User: The target is a carrier domain-containing protein, possibly just one domain of it, and the binder is a nanobody.

Target sequence: MQTLEPTDINARLVAVLEQRFGEAARALPGDADLADALPGFDSLAALEYVNAVEAAFGIEVDFVGDDVRYQFSTLDRTTEYVRERVEDQAA

Starting nanobody: EVQLVESGGGLVQAGESLRLSCAASGSSISSYVAGWYRQPPGKQREGVAAILSDNDTIYAESVKGRFAISKANAKNTVYLQMNSLRPEDTAVYYCKVFRGREAYWGQGTQVTVSS

Co-folded model of the target and the binder:
């Protein structure tokens, strides 16, 4: 995985969410809390979202060292987390 | 590579209990997220419970207070204790472990709860 632009990351995250949540995932504001904005986005759905993001970007999420609940709570936070993790792997 | 084998499924009456086991081989699963998923007849697969690599646990709302996930690292095994079973818990139950791009599934075990 090479360097990705934030807008490219965001578009791929939306695609991940759309597979599970359909039209509700479209046009989400970047700062919208996913649990509030997406019906059925409970803790297990959030965990599946984390796994789908890991697969899509080839990253490993650190459940021990990172505040995963916070980092995956909005599209903007997930975008920044992914960007940082991809850059760390590339280094 | 991790191989997962589920056991403990079967036919039970509503209100009874079952304990599912997921024996892992190939590698230790201590650093993986481990979870139980189920596919009810005619429905999509859904998450039931997960135990994170830091040992926090997560449950679907429909099973909270009735199901308990655990693991025994010394046995490389994940468990699902299912109490107060209901007909709507009828499903094929799958074990999954994942870490990054690595995701492994078991073959599934049938649980049938008759009223």
């Amino acid at each position: 995985m090479q360097t990705l632009e934030p807008t490219d990351i965001n578009a791929r995250l939306v695609a991940v969410l759309e597979q599970r949540f359909g039209e509700a995932a479209r046009a989400l504001p970047g700062d919208a809390d996913l649990a509030d904005a997406l019906p059925g986005f409970d803790s297990l759905a959030a965990l599946e979202y984390v796994n789908a993001v890991e697969a899509a970007f080839g990253i490993e999420v650190d459940f021990v060292g990172d505040d995963v609940r916070y980092q995956f709570s909005t599209l903007d936070r997930t975008t920044e987390y992914v960007r940082e993790r991809v850059e760390d792997q590339a280094a | 590579e991790v191989q997962l084998v589920e056991s403990g499924g079967g036919l039970v009456q509503a209100g009874e209990s079952l304990r599912l086991s997921c024996a892992a081989s190939g590698s230790s699963i201590s650093s993986y997220v481990a979870g139980w998923y189920r596919q009810p007849p005619g429905k999509q697969r859904e998450g039931v419970a997960a135990i994170l690599s830091d040992n926090d646990t997560i449950y679907a709302e429909s099973v909270k207070g009735r199901f308990a996930i655990s693991k025994a690292n010394a046995k490389n095994t994940v468990y699902l204790q299912m109490n107060s079973l209901r007909p709507e818990d009828t499903a094929v139950y799958y074990c999954k472990v994942f870490r990054g791009r690595e995701a492994y599934w078991g073959q599934g075990t049938q649980v049938t709860v008759s009223s």

What is the site like?

Model: It spans a helical stretch of the target, including Ser43, Leu44, Leu47, Glu48, Asn51, Glu54 and Ala55, and a loop bearing Gly58, Ile59, Glu60, Phe63 and Val64. All structures and outcomes here are computed predictions, and none comes from an assay. Numbering is sequential along each chain, without an antibody scheme.

The nanobody's CDR1 sets Val33 against target Leu47 and Phe63, while framework Tyr37 meets target Glu48. CDR2 covers target Ser43, Leu44 and Leu47, and CDR3 follows the helix into the loop. Each step modifies the running best, initially this starting design.

User: What does Gly100Ile do in the binder's CDR3?

Model: Predicted affinity falls sharply. Gly100 hydrogen-bonds through its backbone to target Glu54, whereas the isoleucine variant cannot be placed reliably. Glycine needs little room and allows unusual backbone angles, and either property may matter here.

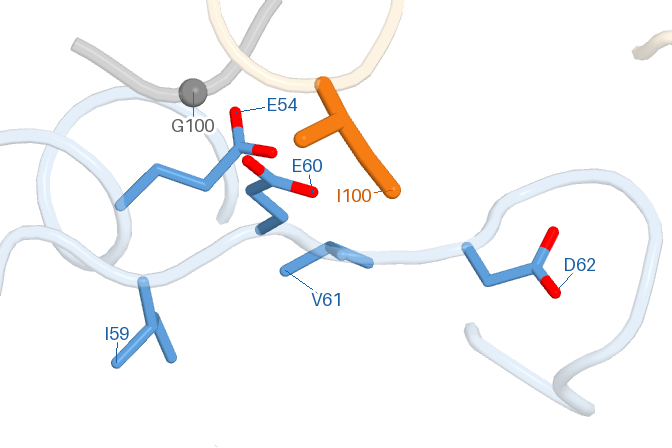
Gly100Ile near target Glu54, Ile59 and Glu60, with the old residue gray, the new one orange and target residues blue, as in all close-ups. In every panel, a dashed line is a polar contact in that particular model; a bond that most other predictions lack is treated as absent in the text.

User: What about Phe98Trp with Arg99Tyr?

Model: The pair is far inferior by the score. In CDR3, Phe98 lies against target Leu47, Asn51 and Glu54, and Arg99 against target Glu60. The variant has no dependable placement. A larger ring or a lost positive charge could hurt, but this step cannot separate them.

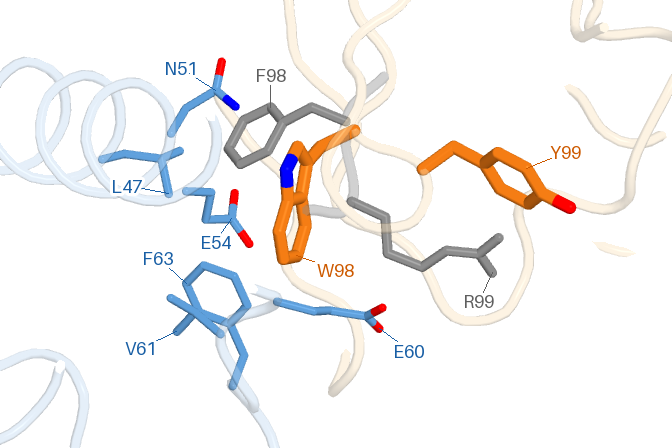
Phe98Trp and Arg99Tyr laid onto the earlier design's pose, near target Leu47, Asn51, Glu54 and Glu60.

User: And Asp54Tyr with Gly100Phe?

Model: Together they are predicted to be deleterious. Binder Asp54, in CDR2, only grazes target Phe63 and Val64, while Gly100 makes the backbone bond to target Glu54. The new contacts are uncertain. Crowding at position 100 is plausible, though neither change is isolated.

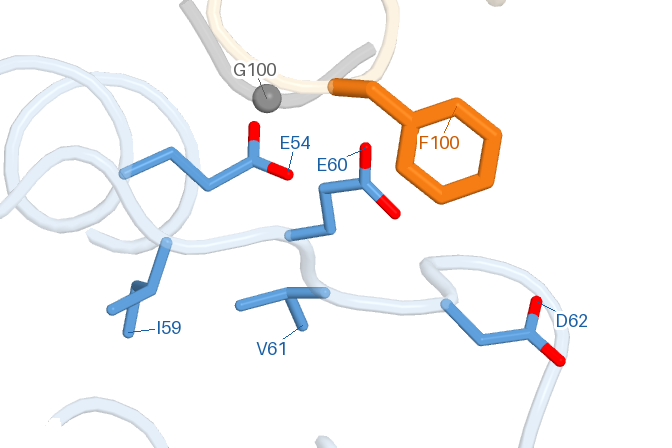
Gly100Phe beside target Glu54 and the stretch from Ile59 to Asp62.

User: How does Arg101Asn fare?

Model: Predicted affinity falls. Binder Arg101 hydrogen-bonds to the backbone of target Ala55 and rests against Gly58, where the helix gives way to the loop. The variant's position is unresolved, so the contacts cannot say what makes asparagine unfavorable.

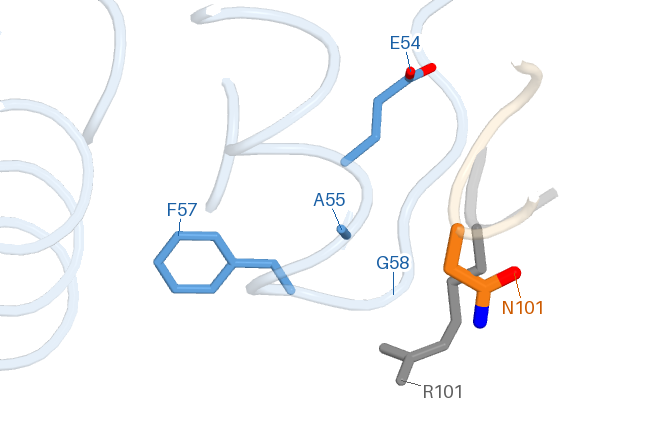
Arg101Asn with target Glu54, Ala55, Phe57 and Gly58.

User: What happens with Leu52Glu in CDR2?

Model: It is predicted to be strongly deleterious. Binder Leu52 makes a hydrophobic contact with target Leu47, and no trustworthy arrangement emerges for glutamate. A carboxylate would probably pay heavily for shedding water against this nonpolar surface.

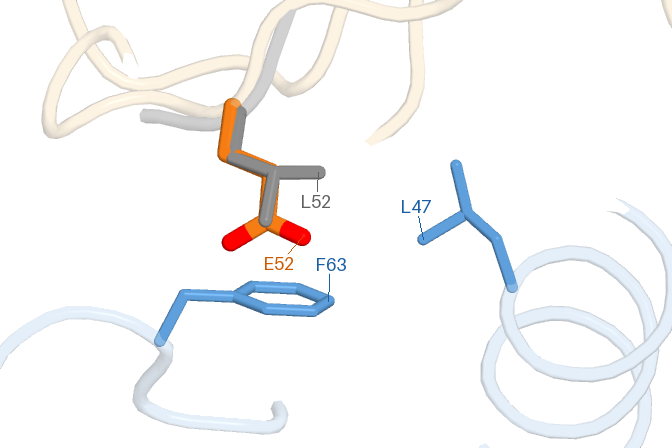
Leu52Glu overlaid on the earlier design's pose, beside target Leu47 and Phe63.

User: And Phe98Tyr?

Model: It is far inferior by the score, so the starting design remains the running best. Tyrosine adds only a hydroxyl to the ring that meets target Leu47, Asn51 and Glu54, yet the complex is no longer modelled with confidence. That hydroxyl may lack room or a hydrogen-bond partner.

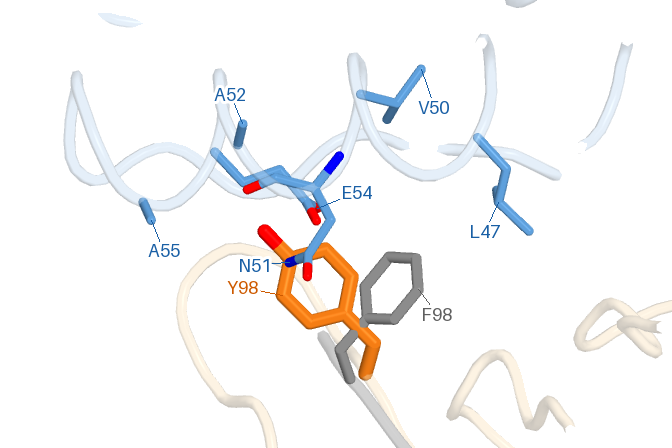
Phe98Tyr superimposed on the earlier design's pose, near target Leu47, Asn51, Glu54 and Ala55.

User: What does Ser53Pro do?

Model: Predicted affinity rises, and the change is carried forward. Ser53 in CDR2 only brushes target Phe63 and Val64, whereas proline settles against Phe63. Its nonpolar ring suits an aromatic neighbor, and its restricted backbone may also steady the binder's loop.

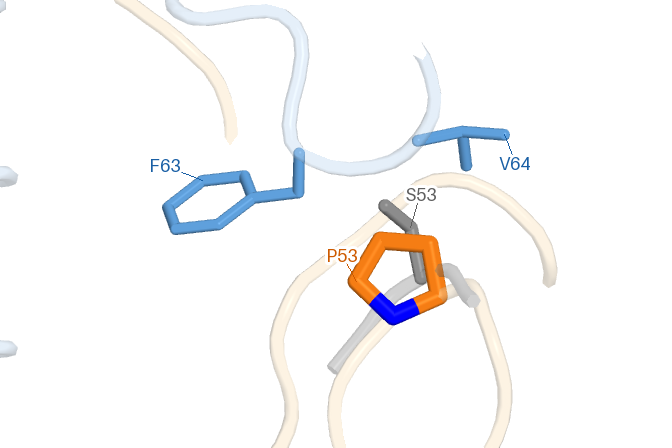
Ser53Pro beside target Phe63 and Val64.

User: What about Asp54Ser with Tyr59Phe?

Model: The pair is superior by the score, and both changes join the running best. These CDR2 positions stay peripheral: binder residue 54 skims target Phe63 and Val64 before and after, and residue 59 skims target Leu44. Elsewhere, a contact between binder Phe98 and target Phe63 is lost. The contacts do not explain the gain, and neither change can take the credit alone.

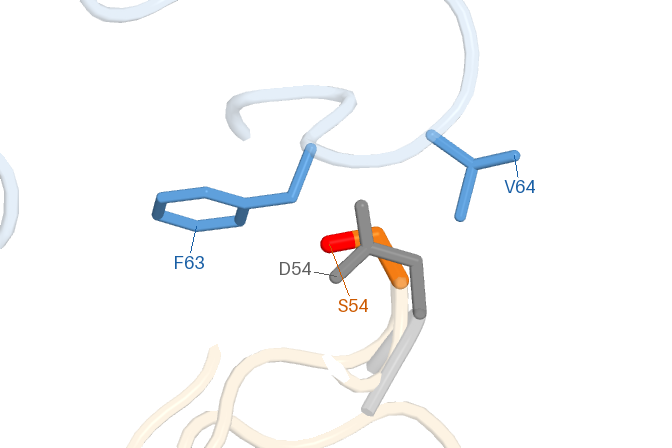
Asp54Ser beside target Phe63 and Val64.

User: How does Ala103Asn fare in CDR3?

Model: It is predicted to be beneficial and is kept. Alanine has no lasting contact with the target, but the longer, polar asparagine hydrogen-bonds to target Asn51, which is also the partner of binder Lys96. Binder Arg101 additionally gains contact with target Ala55. The new pairing of amides probably contributes to the gain.

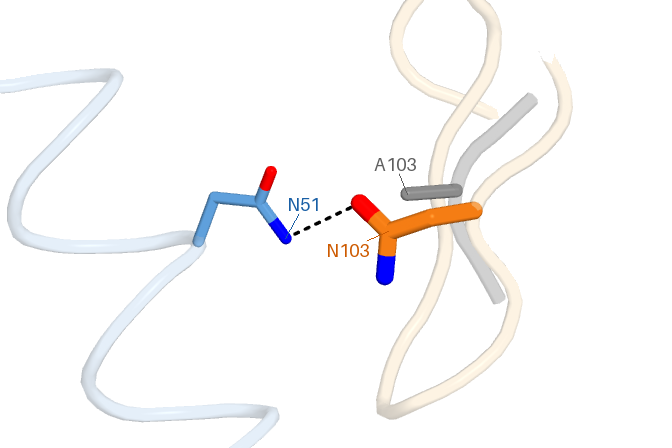
Ala103Asn with target Asn51.

User: And Leu52Ser?

Model: Predicted affinity falls. In the running best, Leu52 touches both Leu47 and Phe63 of the target, while serine retains only Phe63. Binder Ser54 picks up target Val64, apparently without making up the difference. Together with the glutamate result, this suggests that position 52 needs hydrophobic bulk.

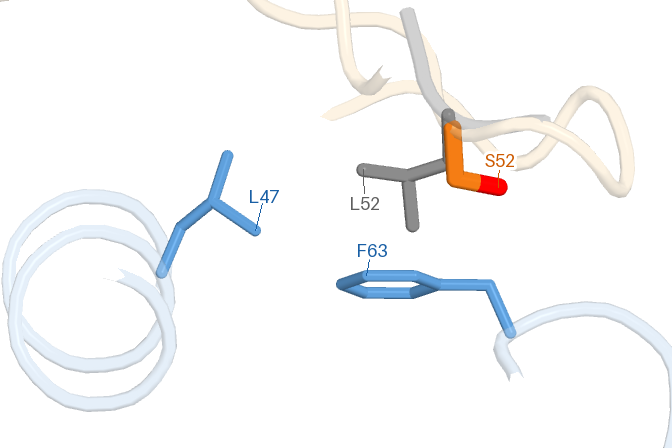
Leu52Ser with target Leu47 and Phe63.

User: What happens with Arg101Gly?

Model: It is predicted to be about neutral, and Arg101 stays. Glycine gives up the bond to target Ala55 and the contact with Gly58, only skirting Glu54, Ala55 and Ile59. Binder Lys96 loses its bond to target Asn51, and binder Phe98 its contact with target Glu54.

However, binder Glu102 is no longer close to target Glu60, and relief of that repulsion may offset the losses. Since glycine is tolerated, the earlier asparagine result is unlikely to reflect just the loss of arginine's contacts.

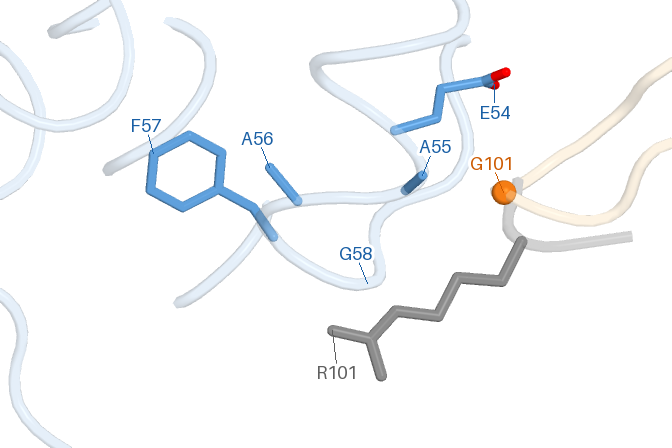
Arg101Gly beside target residues Glu54 through Gly58.

User: What does Gly100Glu do?

Model: Predicted affinity falls steeply. Glutamate lies against target Ile59, but the backbone bond to target Glu54 disappears. Binder Glu102 again ceases to sit near target Glu60, without rescuing the design. The added negative charge may be unwelcome on this acidic surface, but uncharged isoleucine also fares badly, pointing to a problem of space or backbone shape.

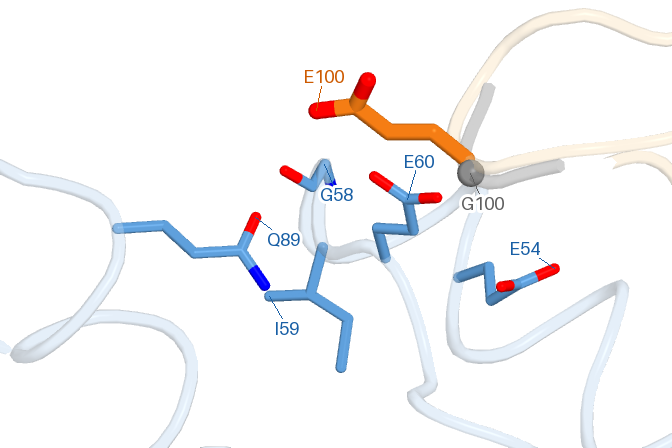
Gly100Glu with target Glu54, Gly58, Ile59, Glu60 and Gln89.

User: How about Phe98Leu?

Model: It is far inferior by the score. Leucine keeps target Asn51 but loses Leu47 and Glu54, and the hydrogen bonds from binder Gly100 and Asn103 go too. Binder Ile58 gains target Leu47, and Arg101 bonds to the backbone of target Ala56. These shifts suggest that the flat phenyl ring helps position the surrounding interface.

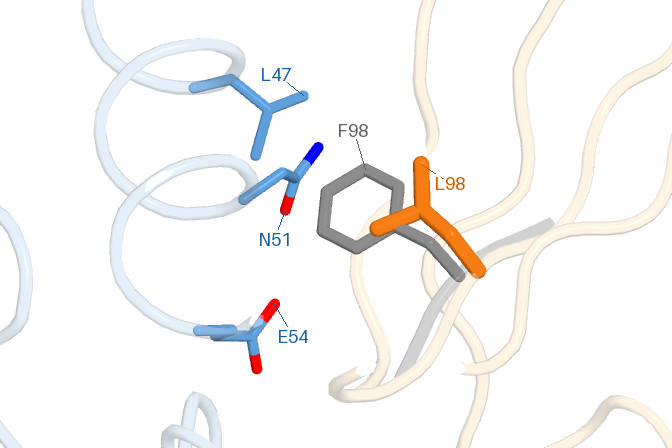
Phe98Leu with target Leu47, Asn51 and Glu54.

User: And Arg99Lys?

Model: Predicted affinity is essentially unchanged, so the running best keeps arginine. Lysine rests against target Glu60 as arginine does. Both are long and positively charged, which may make them interchangeable beside this acidic residue.

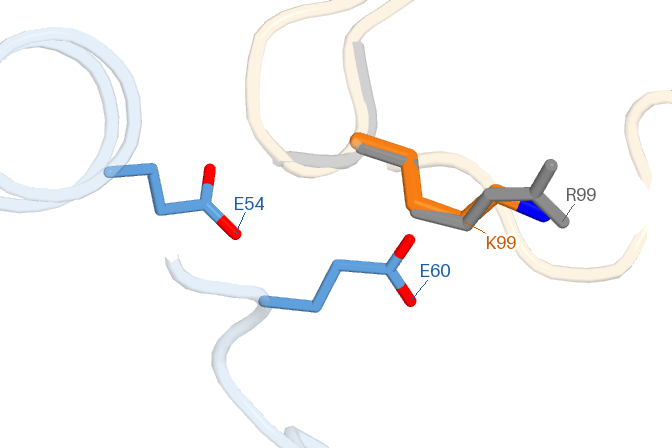
Arg99Lys near target Glu54 and Glu60.

User: What about Phe98Val?

Model: It is predicted to be deleterious. Of the ring's partners, valine retains only target Asn51, and binder Lys96 and Asn103 both lose their bonds to that residue. Binder Ile58 and Arg101 gain the same contacts as in the leucine variant. A small branched side chain seems unable to cover the same length of helix.

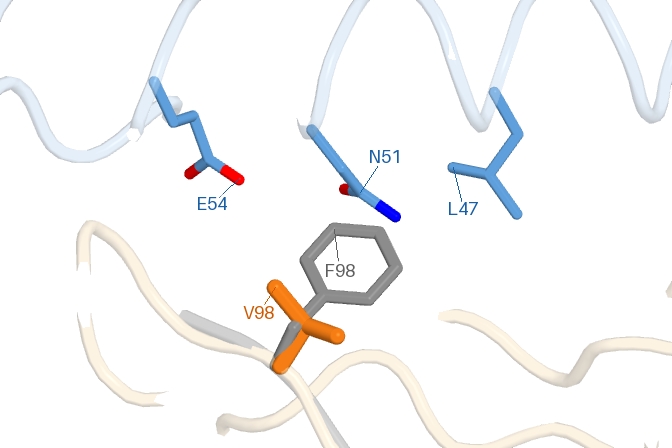
Phe98Val with target Leu47, Asn51 and Glu54.

User: What does Ile58Phe do in CDR2?

Model: Predicted affinity falls by a large margin. Ile58 sits against target Ser43 and Leu44, whereas phenylalanine keeps Ser43 and trades Leu44 for Leu47 and Arg69. Binder Val33 and Phe98 both lose target Leu47, and Phe98 also loses Glu54. The bigger ring appears to displace other binder residues from their partners.

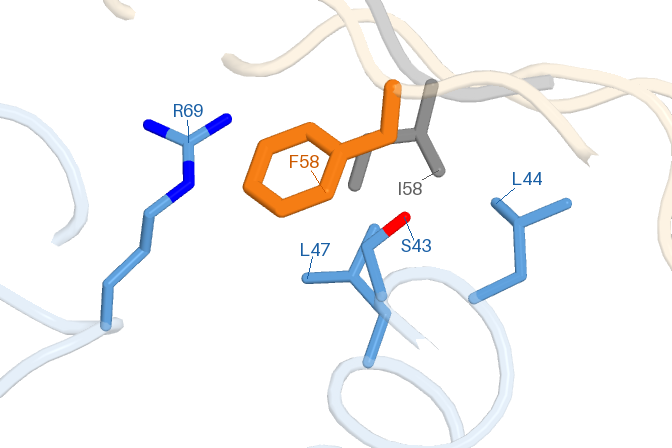
Ile58Phe among target Ser43, Leu44, Leu47 and Arg69.

User: How does Gly100Pro fare?

Model: It is predicted to be severely deleterious. The variant cannot be located on the target with any certainty. Proline has no backbone NH to donate and restricts the chain's angles, so it probably cannot reproduce glycine's bond to target Glu54.

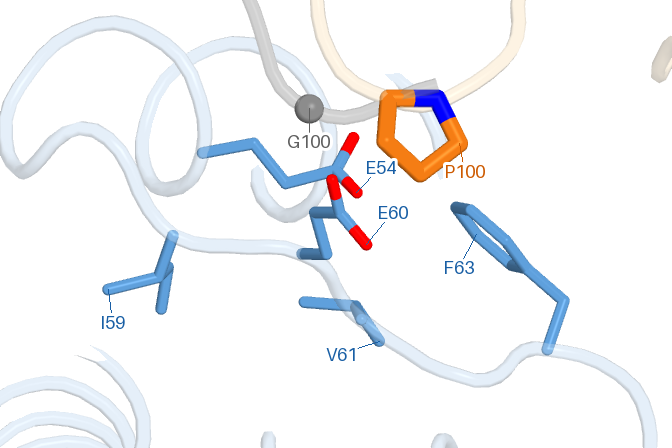
Gly100Pro near target Glu54, Ile59, Glu60, Val61 and Phe63.

User: And Phe98Ile with Asn103Val?

Model: The pair is inferior by the score. Ile98 holds only target Asn51, and Val103, lacking an amide, makes no stable contact. Binder Lys96 and Gly100 lose their hydrogen bonds, while Ile58 again gains target Leu47 and Arg101 bonds to target Ala56. This resembles the other aliphatic replacements at position 98, but each change's share is unknown.

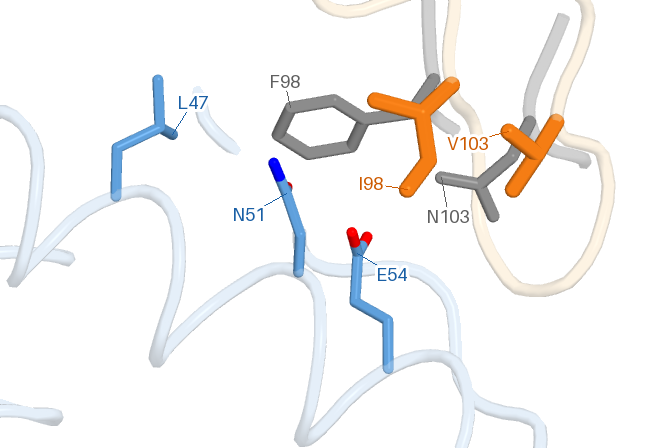
Phe98Ile and Asn103Val with target Leu47, Asn51 and Glu54.

User: Which design is best overall?

Model: The one carrying Ser53Pro, Asp54Ser, Tyr59Phe and Ala103Asn. It is far superior to the start by the score, and its interface is modelled with confidence.

Final nanobody: EVQLVESGGGLVQAGESLRLSCAASGSSISSYVAGWYRQPPGKQREGVAAILPSNDTIFAESVKGRFAISKANAKNTVYLQMNSLRPEDTAVYYCKVFRGRENYWGQGTQVTVSS

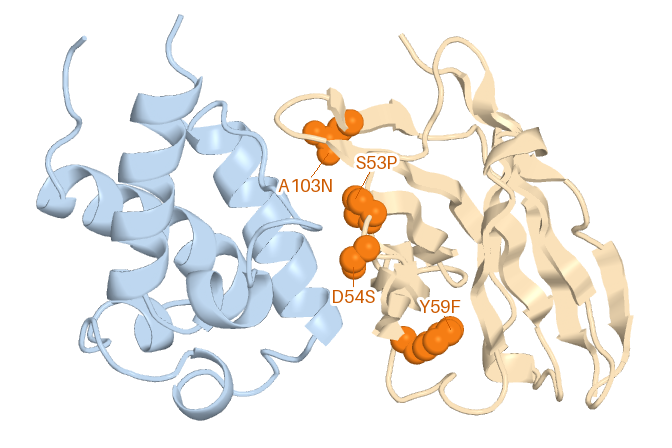
The whole final complex, with the target pale blue, the binder pale orange and side chains that differ from the start as orange spheres.

User: What does this target want from a binder?

Model: The predictions favor closely fitted nonpolar side chains over target Leu44, Leu47 and Phe63, supplied by binder Val33, Leu52, Pro53 and Ile58. Along the helix, they favor phenylalanine at binder position 98 over every replacement tried, glycine at 100 for its backbone bond to target Glu54, and asparagine at 103, which joins Lys96 in bonding to target Asn51.

There is more latitude at binder position 99, where arginine or lysine serves, and at 101, where arginine or glycine does, though asparagine is disfavored. Binder Ser54 and Phe59 are supported only as a pair.

The changes to avoid, on these predictions, are a charged or small polar residue at 52, a bulky ring at 58, an aliphatic or hydroxyl-bearing substitute for Phe98, and replacement of Gly100.